# Fitting a nanobody to a DUF6894 domain

The site on this DUF6894 domain-containing protein from Microvirga aerophila poses a mixed chemical problem. An exposed strand offers backbone hydrogen bonds among largely nonpolar side chains, while the neighbouring helices present acidic and polar groups. A binder has to accommodate both. All structures and outcomes here were computed, with no affinity measurements behind them.

Target sequence: MPQYEFYFRHNDKRVKYPRNLNLPGTDAAHAVALKLARALIKASPFWTDLSAEARNAFMVEIIDEAGQLVLSLPFIEAEGTVLRPN

Starting nanobody: QVQLQESGGGLVQAGGSLRLSCTTSGFTSSILTMSWFRQAPGEEREFVGAININNGSTDYADSVKGRFTISRDNAKNTFYLQMNSLKTEDTAVYYCAASRRANSYREKNMDYWGQGTQVTVSS

Modelled complex:
Amino acid sequence: MPQYEFYFRHNDKRVKYPRNLNLPGTDAAHAVALKLARALIKASPFWTDLSAEARNAFMVEIIDEAGQLVLSLPFIEAEGTVLRPN
Amino acid sequence: QVQLQESGGGLVQAGGSLRLSCTTSGFTSSILTMSWFRQAPGEEREFVGAININNGSTDYADSVKGRFTISRDNAKNTFYLQMNSLKTEDTAVYYCAASRRANSYREKNMDYWGQGTQVTVSS
């Protein structure tokens, strides 16, 4: 299975998710990116206080084995229903 | 979100040229592919061409290769479709679309769509 690297980006800074994941393709990688973004949103009590512009500065970026950026997912796209308290 | 707006459509004679524009706005930092699709009346929407935002590589449907060219301006908020040697078969509503996926040209993988602009090629 292809290996993917996952990065959390805020503006011009990246932090690598510490594990590389072997996944069957970019659809699976997209599903993982959604789960990671949602987990961080849930863990961040300040998230709902941020403006839409500030929220849109957070992304998950996915790099394939060739070093290519193959998927970019803003955290705001991962929120789903914004009114659902956890 | 991301907003896309097409412009530049109109009536043109066969053999003529037309340039379409797609202006992007909103939170566009996640876009990796910009694409053009078209839909003639009663037909399914079909891929025309695409550009990878990071490396600038382009790909085109066979029916338009050598006649159509995708480019972007240096400000990176406007993408163009240059259509040369137009044929009556090119008559359609043209849509720009954007994807958060690199090099994925399937309609289902487009995350954002414009409203479309009509191109009519008369004989």

Numbering runs sequentially along each chain and follows no antibody scheme. Residues belong to the binder unless marked as the target's.

In the starting model, R100 and A102 in CDR3 made backbone hydrogen bonds with target S72 and V70, while R101 paired with target D27. CDR1 lay against the site through F27, S30 and L32. Each mutant was made from, and compared with, the parent, meaning the best design up to that point.

## 1. F27->N and A102->V

F27 had rested against target E53 and N56, and A102 against target V70. With an amide replacing the ring and valine replacing alanine, the mutant ranked lower. No reliable pose emerged, so lost aromatic contact could not be told apart from crowding at the strand.

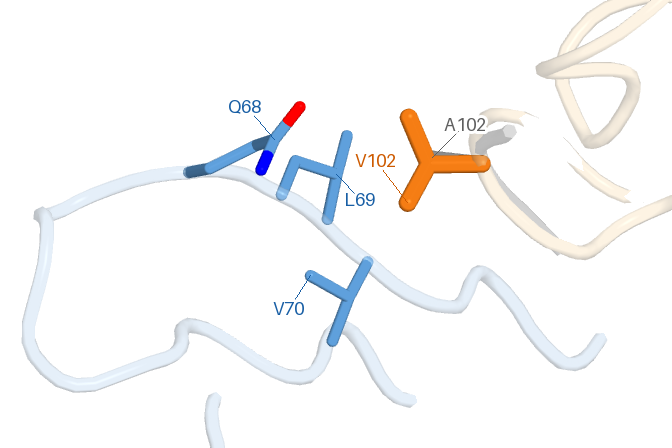
A102->V beside target L69 and V70, with the old side chain gray, the new one orange and target residues blue. The close-ups each come from a single predicted structure, whose polar contacts are dashed; the discussion ignores those that don't recur across predictions.

## 2. R100->Y

Besides its backbone bond, R100 had touched target S72 and P74 and formed a salt bridge with target E77. Tyrosine ranked higher, and this mutant became the parent. Y100 kept the backbone bond, lay against target L73, P74 and E77, and hydrogen-bonded to that glutamate. A flat ring probably suited the surface around the proline better than a flexible, charged chain.

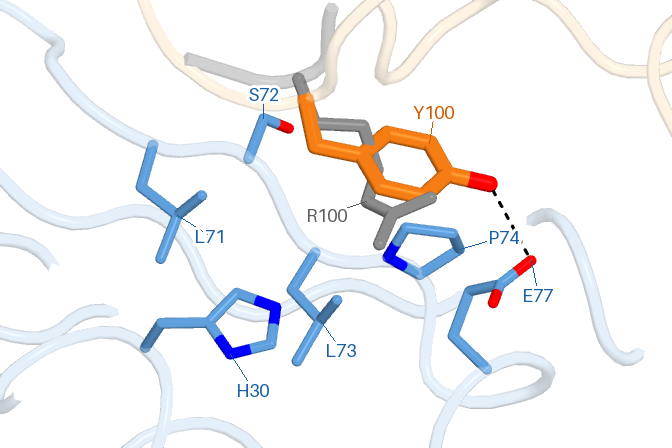
R100->Y with target S72, L73, P74 and E77.

## 3. S30->R

The small S30 in CDR1 had sat against target S72 and P74. Swapping in arginine left the design ranked far lower, without a dependable pose. A long side chain may have found no room so near the strand.

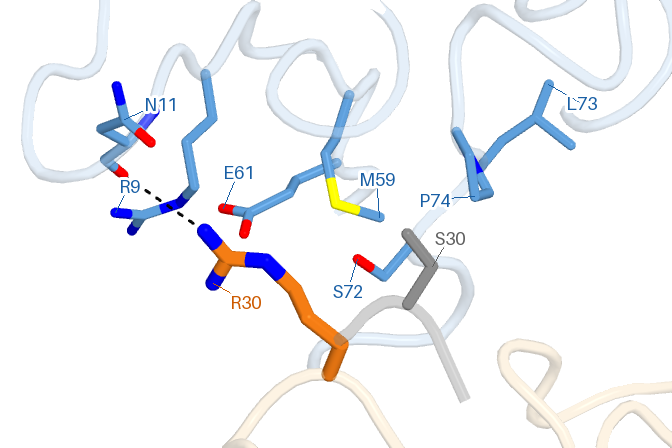
S30->R near target M59, S72 and P74.

## 4. Y100->F and R101->Q

These swaps removed the Y100 hydroxyl, which had bonded to target E77, and the charge of R101, which had paired with target D27. The mutant ranked far lower. F100 retained the ring contacts and backbone bond, whereas Q101 touched only target L71. Losing the salt bridge was a plausible cause, although the hydroxyl's bond disappeared at the same time.

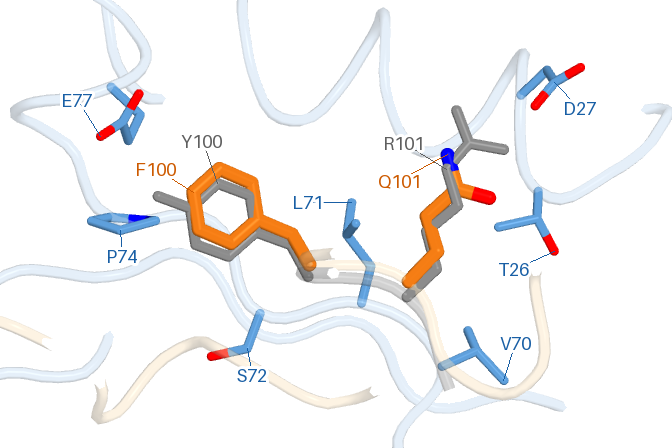
Y100->F and R101->Q with target D27, L71, P74 and E77.

## 5. Y100->H, A102->D and R106->N

Within CDR3, Y100 had covered target L73, P74 and E77, A102 had met target V70, and R106 had no regular partner. Together the swaps ranked far lower, and the complex could not be placed with confidence. Aspartate beside a nonpolar valine seemed a likely liability, but its effect was not isolated.

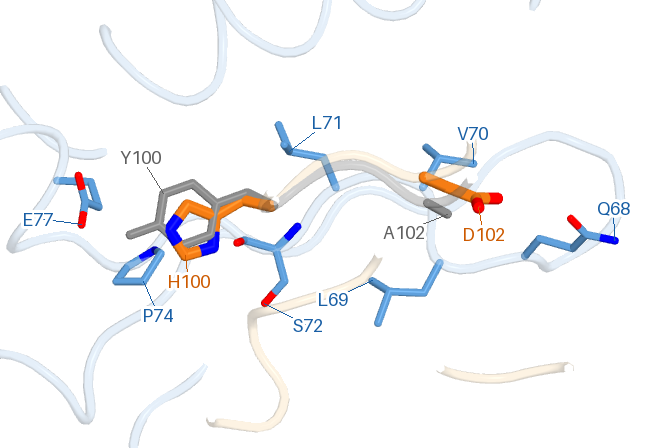
Y100->H and A102->D with target V70, S72, P74 and E77.

## 6. R101->S

R101 had leaned on target L71 while forming its salt bridge with target D27. The serine mutant ranked lower. S101 only grazed target V70 and L71, though N103 gained a hydrogen bond to target T26. That bond may have partly offset the missing charge pair.

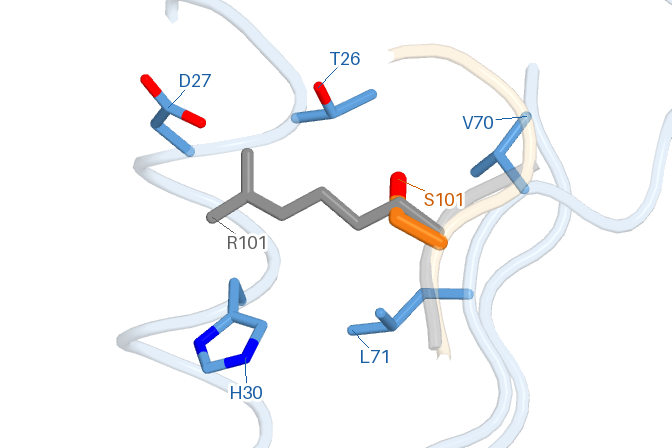
R101->S with target T26, D27, V70 and L71.

## 7. A102->T and N109->K

A102 had been bonded to the backbone of target V70, and N109, also in CDR3, had just brushed target D27. This pair ranked below the parent. T102 preserved the strand contacts, but K109 found no lasting partner despite the nearby acid. Y100 lost its hydrogen bond to target E77 and reached target L71, while N103 bonded to target T26, suggesting an unhelpful shift of the loop.

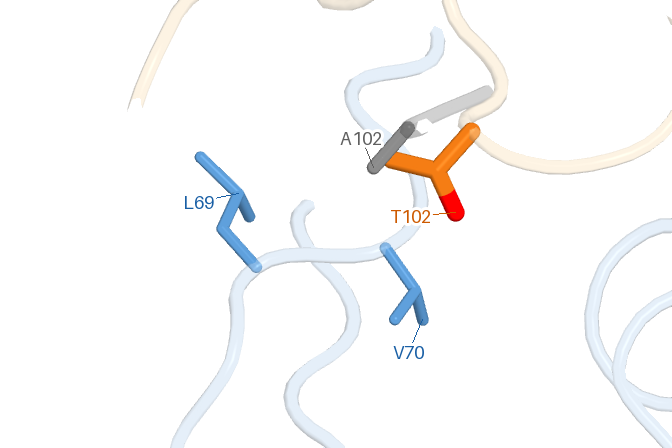
A102->T beside target L69 and V70.

## 8. R101->K

This swap retained the positive charge with which R101 had engaged target D27. Lysine ranked far lower and gave no trustworthy pose. Charge alone was apparently insufficient: arginine reaches farther, and its flat guanidinium group can meet both oxygens of a carboxylate.

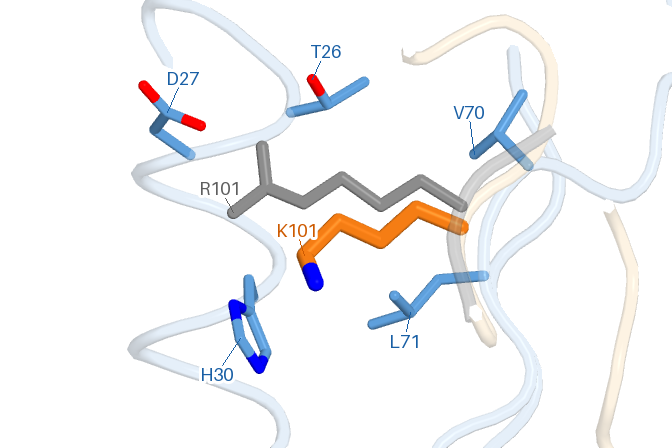
R101->K with target D27, H30 and L71.

## 9. R101->L

Leucine put a purely nonpolar chain where R101 had touched target D27 and L71. The result ranked far below the parent, with its placement uncertain. Any hydrophobic contact on offer presumably could not replace arginine's pairing with the acid.

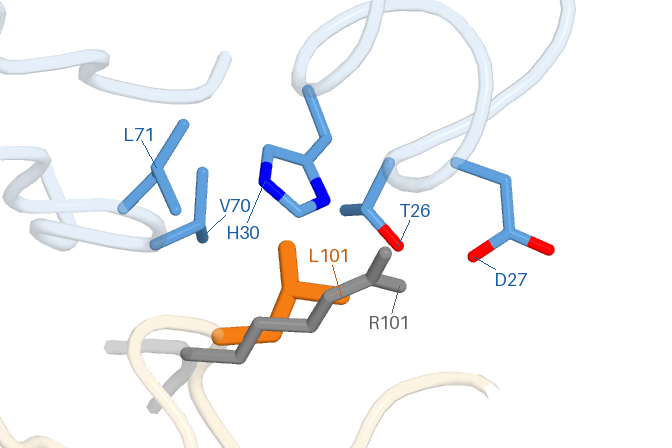
R101->L with target D27, V70 and L71.

## 10. S30->G and N109->D

S30 had contacted target S72 and P74, while N109 had been at the fringe of target D27. The mutant ranked higher, and both swaps were carried forward. G30 lightly touched target M59 and S72, and R101 gained contact with target H30. Removing a side chain may have let CDR1 settle more comfortably. D109 placed a negative charge near target D27, which did not explain the gain, and neither swap was tested alone.

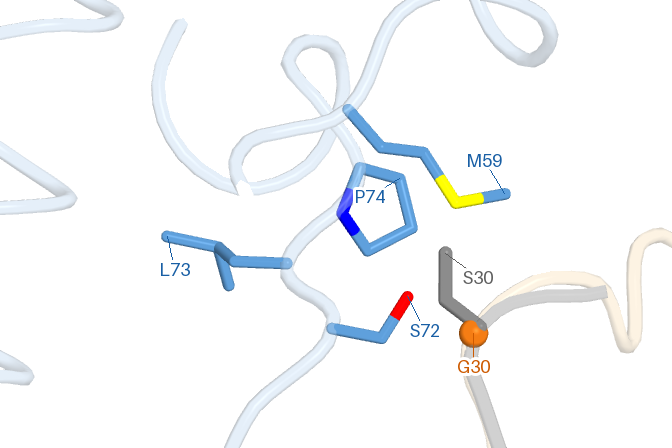
S30->G with target M59, S72 and P74.

## 11. S29->G, G30->L and Y100->H

S29 and G30 had skimmed the surface around target M59, and Y100 had lain against target P74 and E77. This combination ranked far lower. L30 pressed on target S72, H100 kept the backbone bond but lost target E77, and G29 made only faint contact. F27 also left target A52 and E53, so added bulk at position 30 may have displaced CDR1.

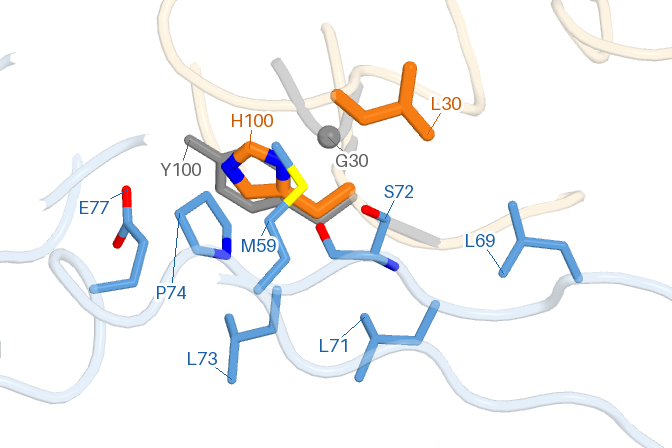
Y100->H and G30->L with target M59, S72, P74 and E77.

## 12. S29->I and A102->V

Branched side chains replaced S29, loosely adjacent to target N56, M59 and P74, and A102, the partner of target V70. The design ranked far lower. I29 met target M59, V102 kept the backbone bond, and Y100 and R101 added strand contacts. These contacts did not account for the drop, though branching close to the backbone may have strained either loop.

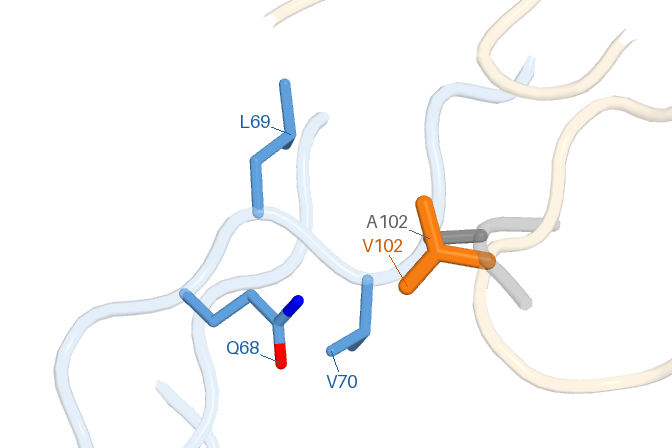
A102->V with target Q68, L69 and V70.

## 13. M34->I, N54->Q and Y100->F

M34 in CDR1 had made no consistent target contact, N54 in CDR2 had scarcely reached target L69, and Y100 had hydrogen-bonded to target E77. Ranking higher, this mutant became the parent.

I34 stayed out of the interface, the longer Q54 rested on target L69, and F100 held the backbone bond and ring contacts. Elsewhere, F27 reached target I76, S29 hydrogen-bonded to target N56, and Y112 settled against target E77. The credit could not be divided, but the hydroxyl appeared dispensable, pointing to R101->Q as the likelier problem in mutant 4.

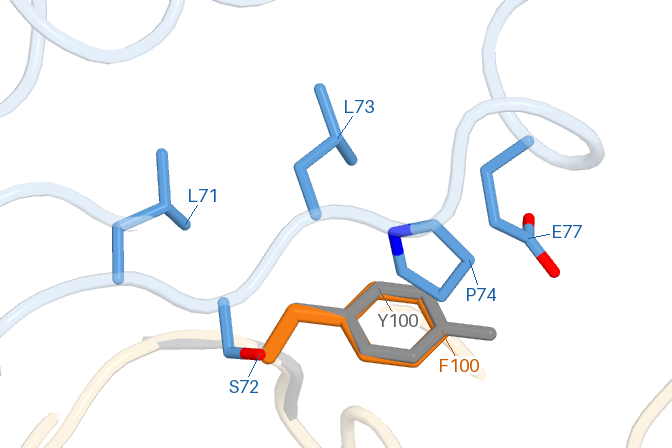
Y100->F with target S72, P74 and E77.

## 14. E107->V

E107 in CDR3 had no persistent contact with the target. With valine there, the design ranked about level with the parent, which was retained. V107 also made no steady contact, probably explaining why exchanging an acid for a hydrocarbon mattered so little.

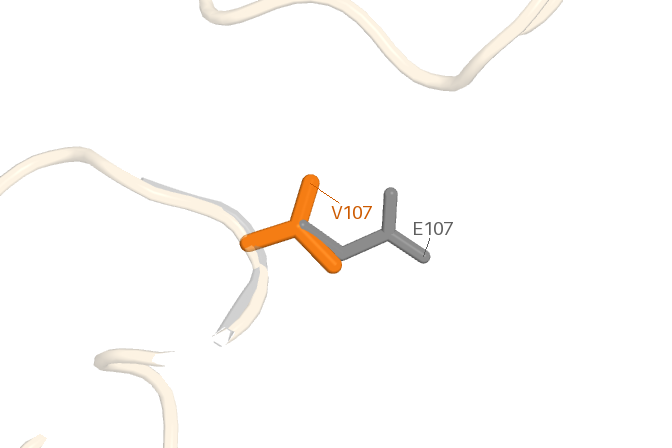
E107->V, with no target residue close enough to be drawn.

## 15. F27->Y and G30->Y

F27 had nestled against target A52, N56 and I76, while G30 had grazed target M59, S72 and P74. The double tyrosine mutant ranked far lower. Y30 made fuller contact with those same neighbours, but Y27 shifted to target E53 and N56. S29 lost its hydrogen bond, and R101 and Y112 lost packing against target D27 and E77, respectively. The extra bulk may have wedged the surfaces apart.

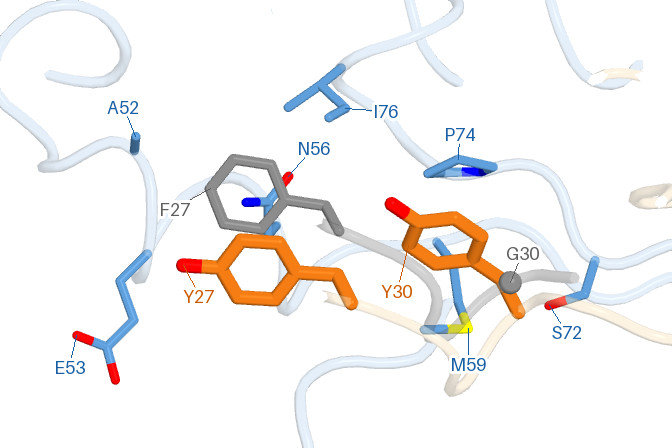
F27->Y and G30->Y with target E53, N56, M59, P74 and I76.

## 16. F27->L, S29->D and F100->I

The F27 ring had touched target A52, N56 and I76, S29 had bonded to target N56, and F100 had covered target P74 and E77. These swaps ranked far below the parent. L27 retained only target N56, D29 moved onto target M59, and I100 shifted to target L73 while keeping its backbone bond. New hydrogen bonds from R101 to target T26 and H30 apparently could not compensate, perhaps because aliphatic chains covered the site less well than rings.

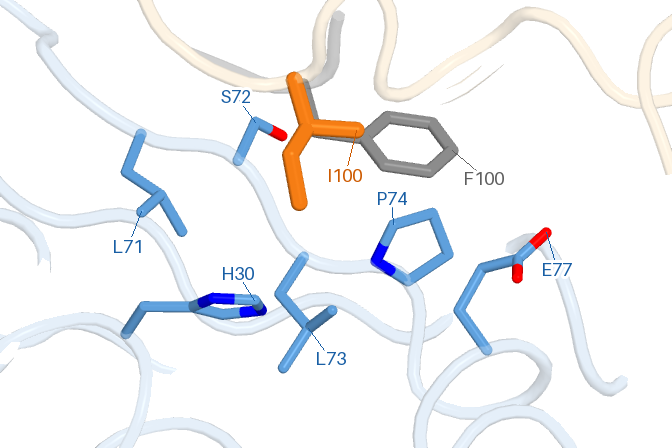
F100->I with target S72, L73, P74 and E77.

## 17. G30->Q

G30 had made only glancing contact with target M59, S72 and P74. Glutamine in its place ranked far lower. Q30 lay against target M59 and P74, but F27 lost target I76, S29 lost its bond to target N56, and R101 no longer fitted closely against target D27. This single swap suggested that filling the space at position 30 disturbed the wider interface.

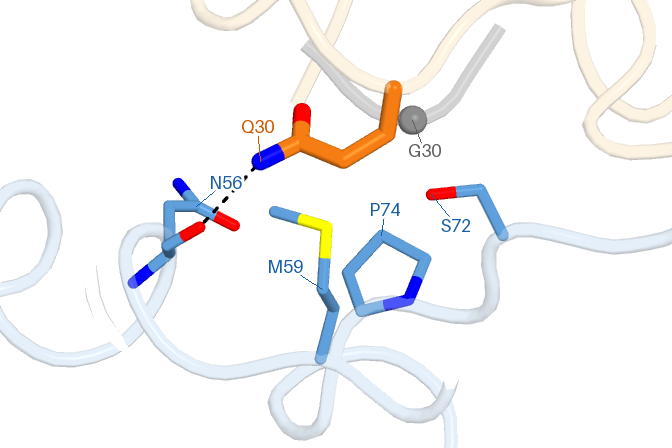
G30->Q with target N56, M59, S72 and P74.

## 18. F27->P, R101->A and Y112->T

F27 had contacted target A52, N56 and I76, R101 had engaged target D27 and H30, and Y112 had hydrogen-bonded to target E77. The mutant ranked far lower and yielded no convincing pose. Shrinking all three side chains probably removed support across the site, though their separate costs remained unknown.

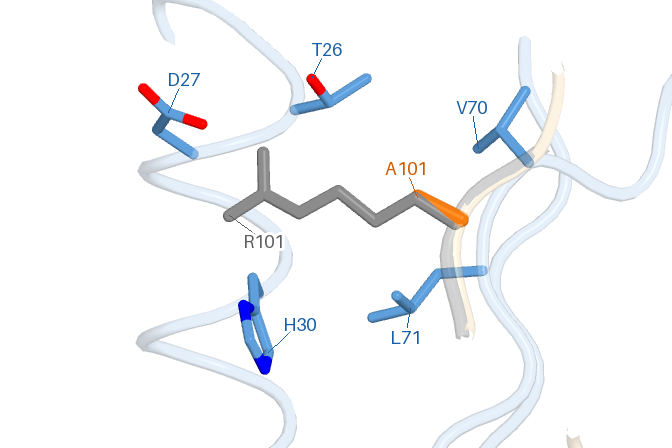
R101->A with target D27, H30 and L71.

## What the predictions favored

Mutant 13 was the best design overall and ranked far higher than the start. Its net swaps were S30->G, M34->I, N54->Q, R100->F and N109->D.

Final nanobody: QVQLQESGGGLVQAGGSLRLSCTTSGFTSGILTISWFRQAPGEEREFVGAINIQNGSTDYADSVKGRFTISRDNAKNTFYLQMNSLKTEDTAVYYCAASFRANSYREKDMDYWGQGTQVTVSS

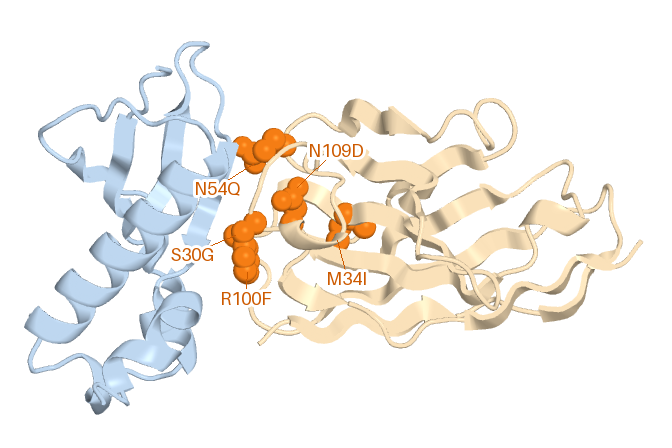
The whole final complex, with the target pale blue, the binder pale orange and side chains that differ from the start as orange spheres.

The confidently predicted interface centred on the strand, where F100 and A102 bonded to the backbone of target S72 and V70, with L32 and Q54 against target L69. Around it, Q1 and F27 met target I76, S29 bonded to target N56, and Y112 bonded to target E77. Both R101 and R106 formed salt bridges with target D27, perhaps making the nearby D109 tolerable.

For this target, the predictions favored phenylalanine or tyrosine at binder position 100, over target P74, and specifically arginine at 101, facing target D27. They also favored a very small residue at 30, where every larger replacement came with a large drop. Less directly, since the evidence came from combined swaps, they supported keeping F27, S29, A102 and Y112. The changes to avoid were bulk at 30, branching or charge at 102, histidine or isoleucine at 100, and any substitute for R101, even lysine.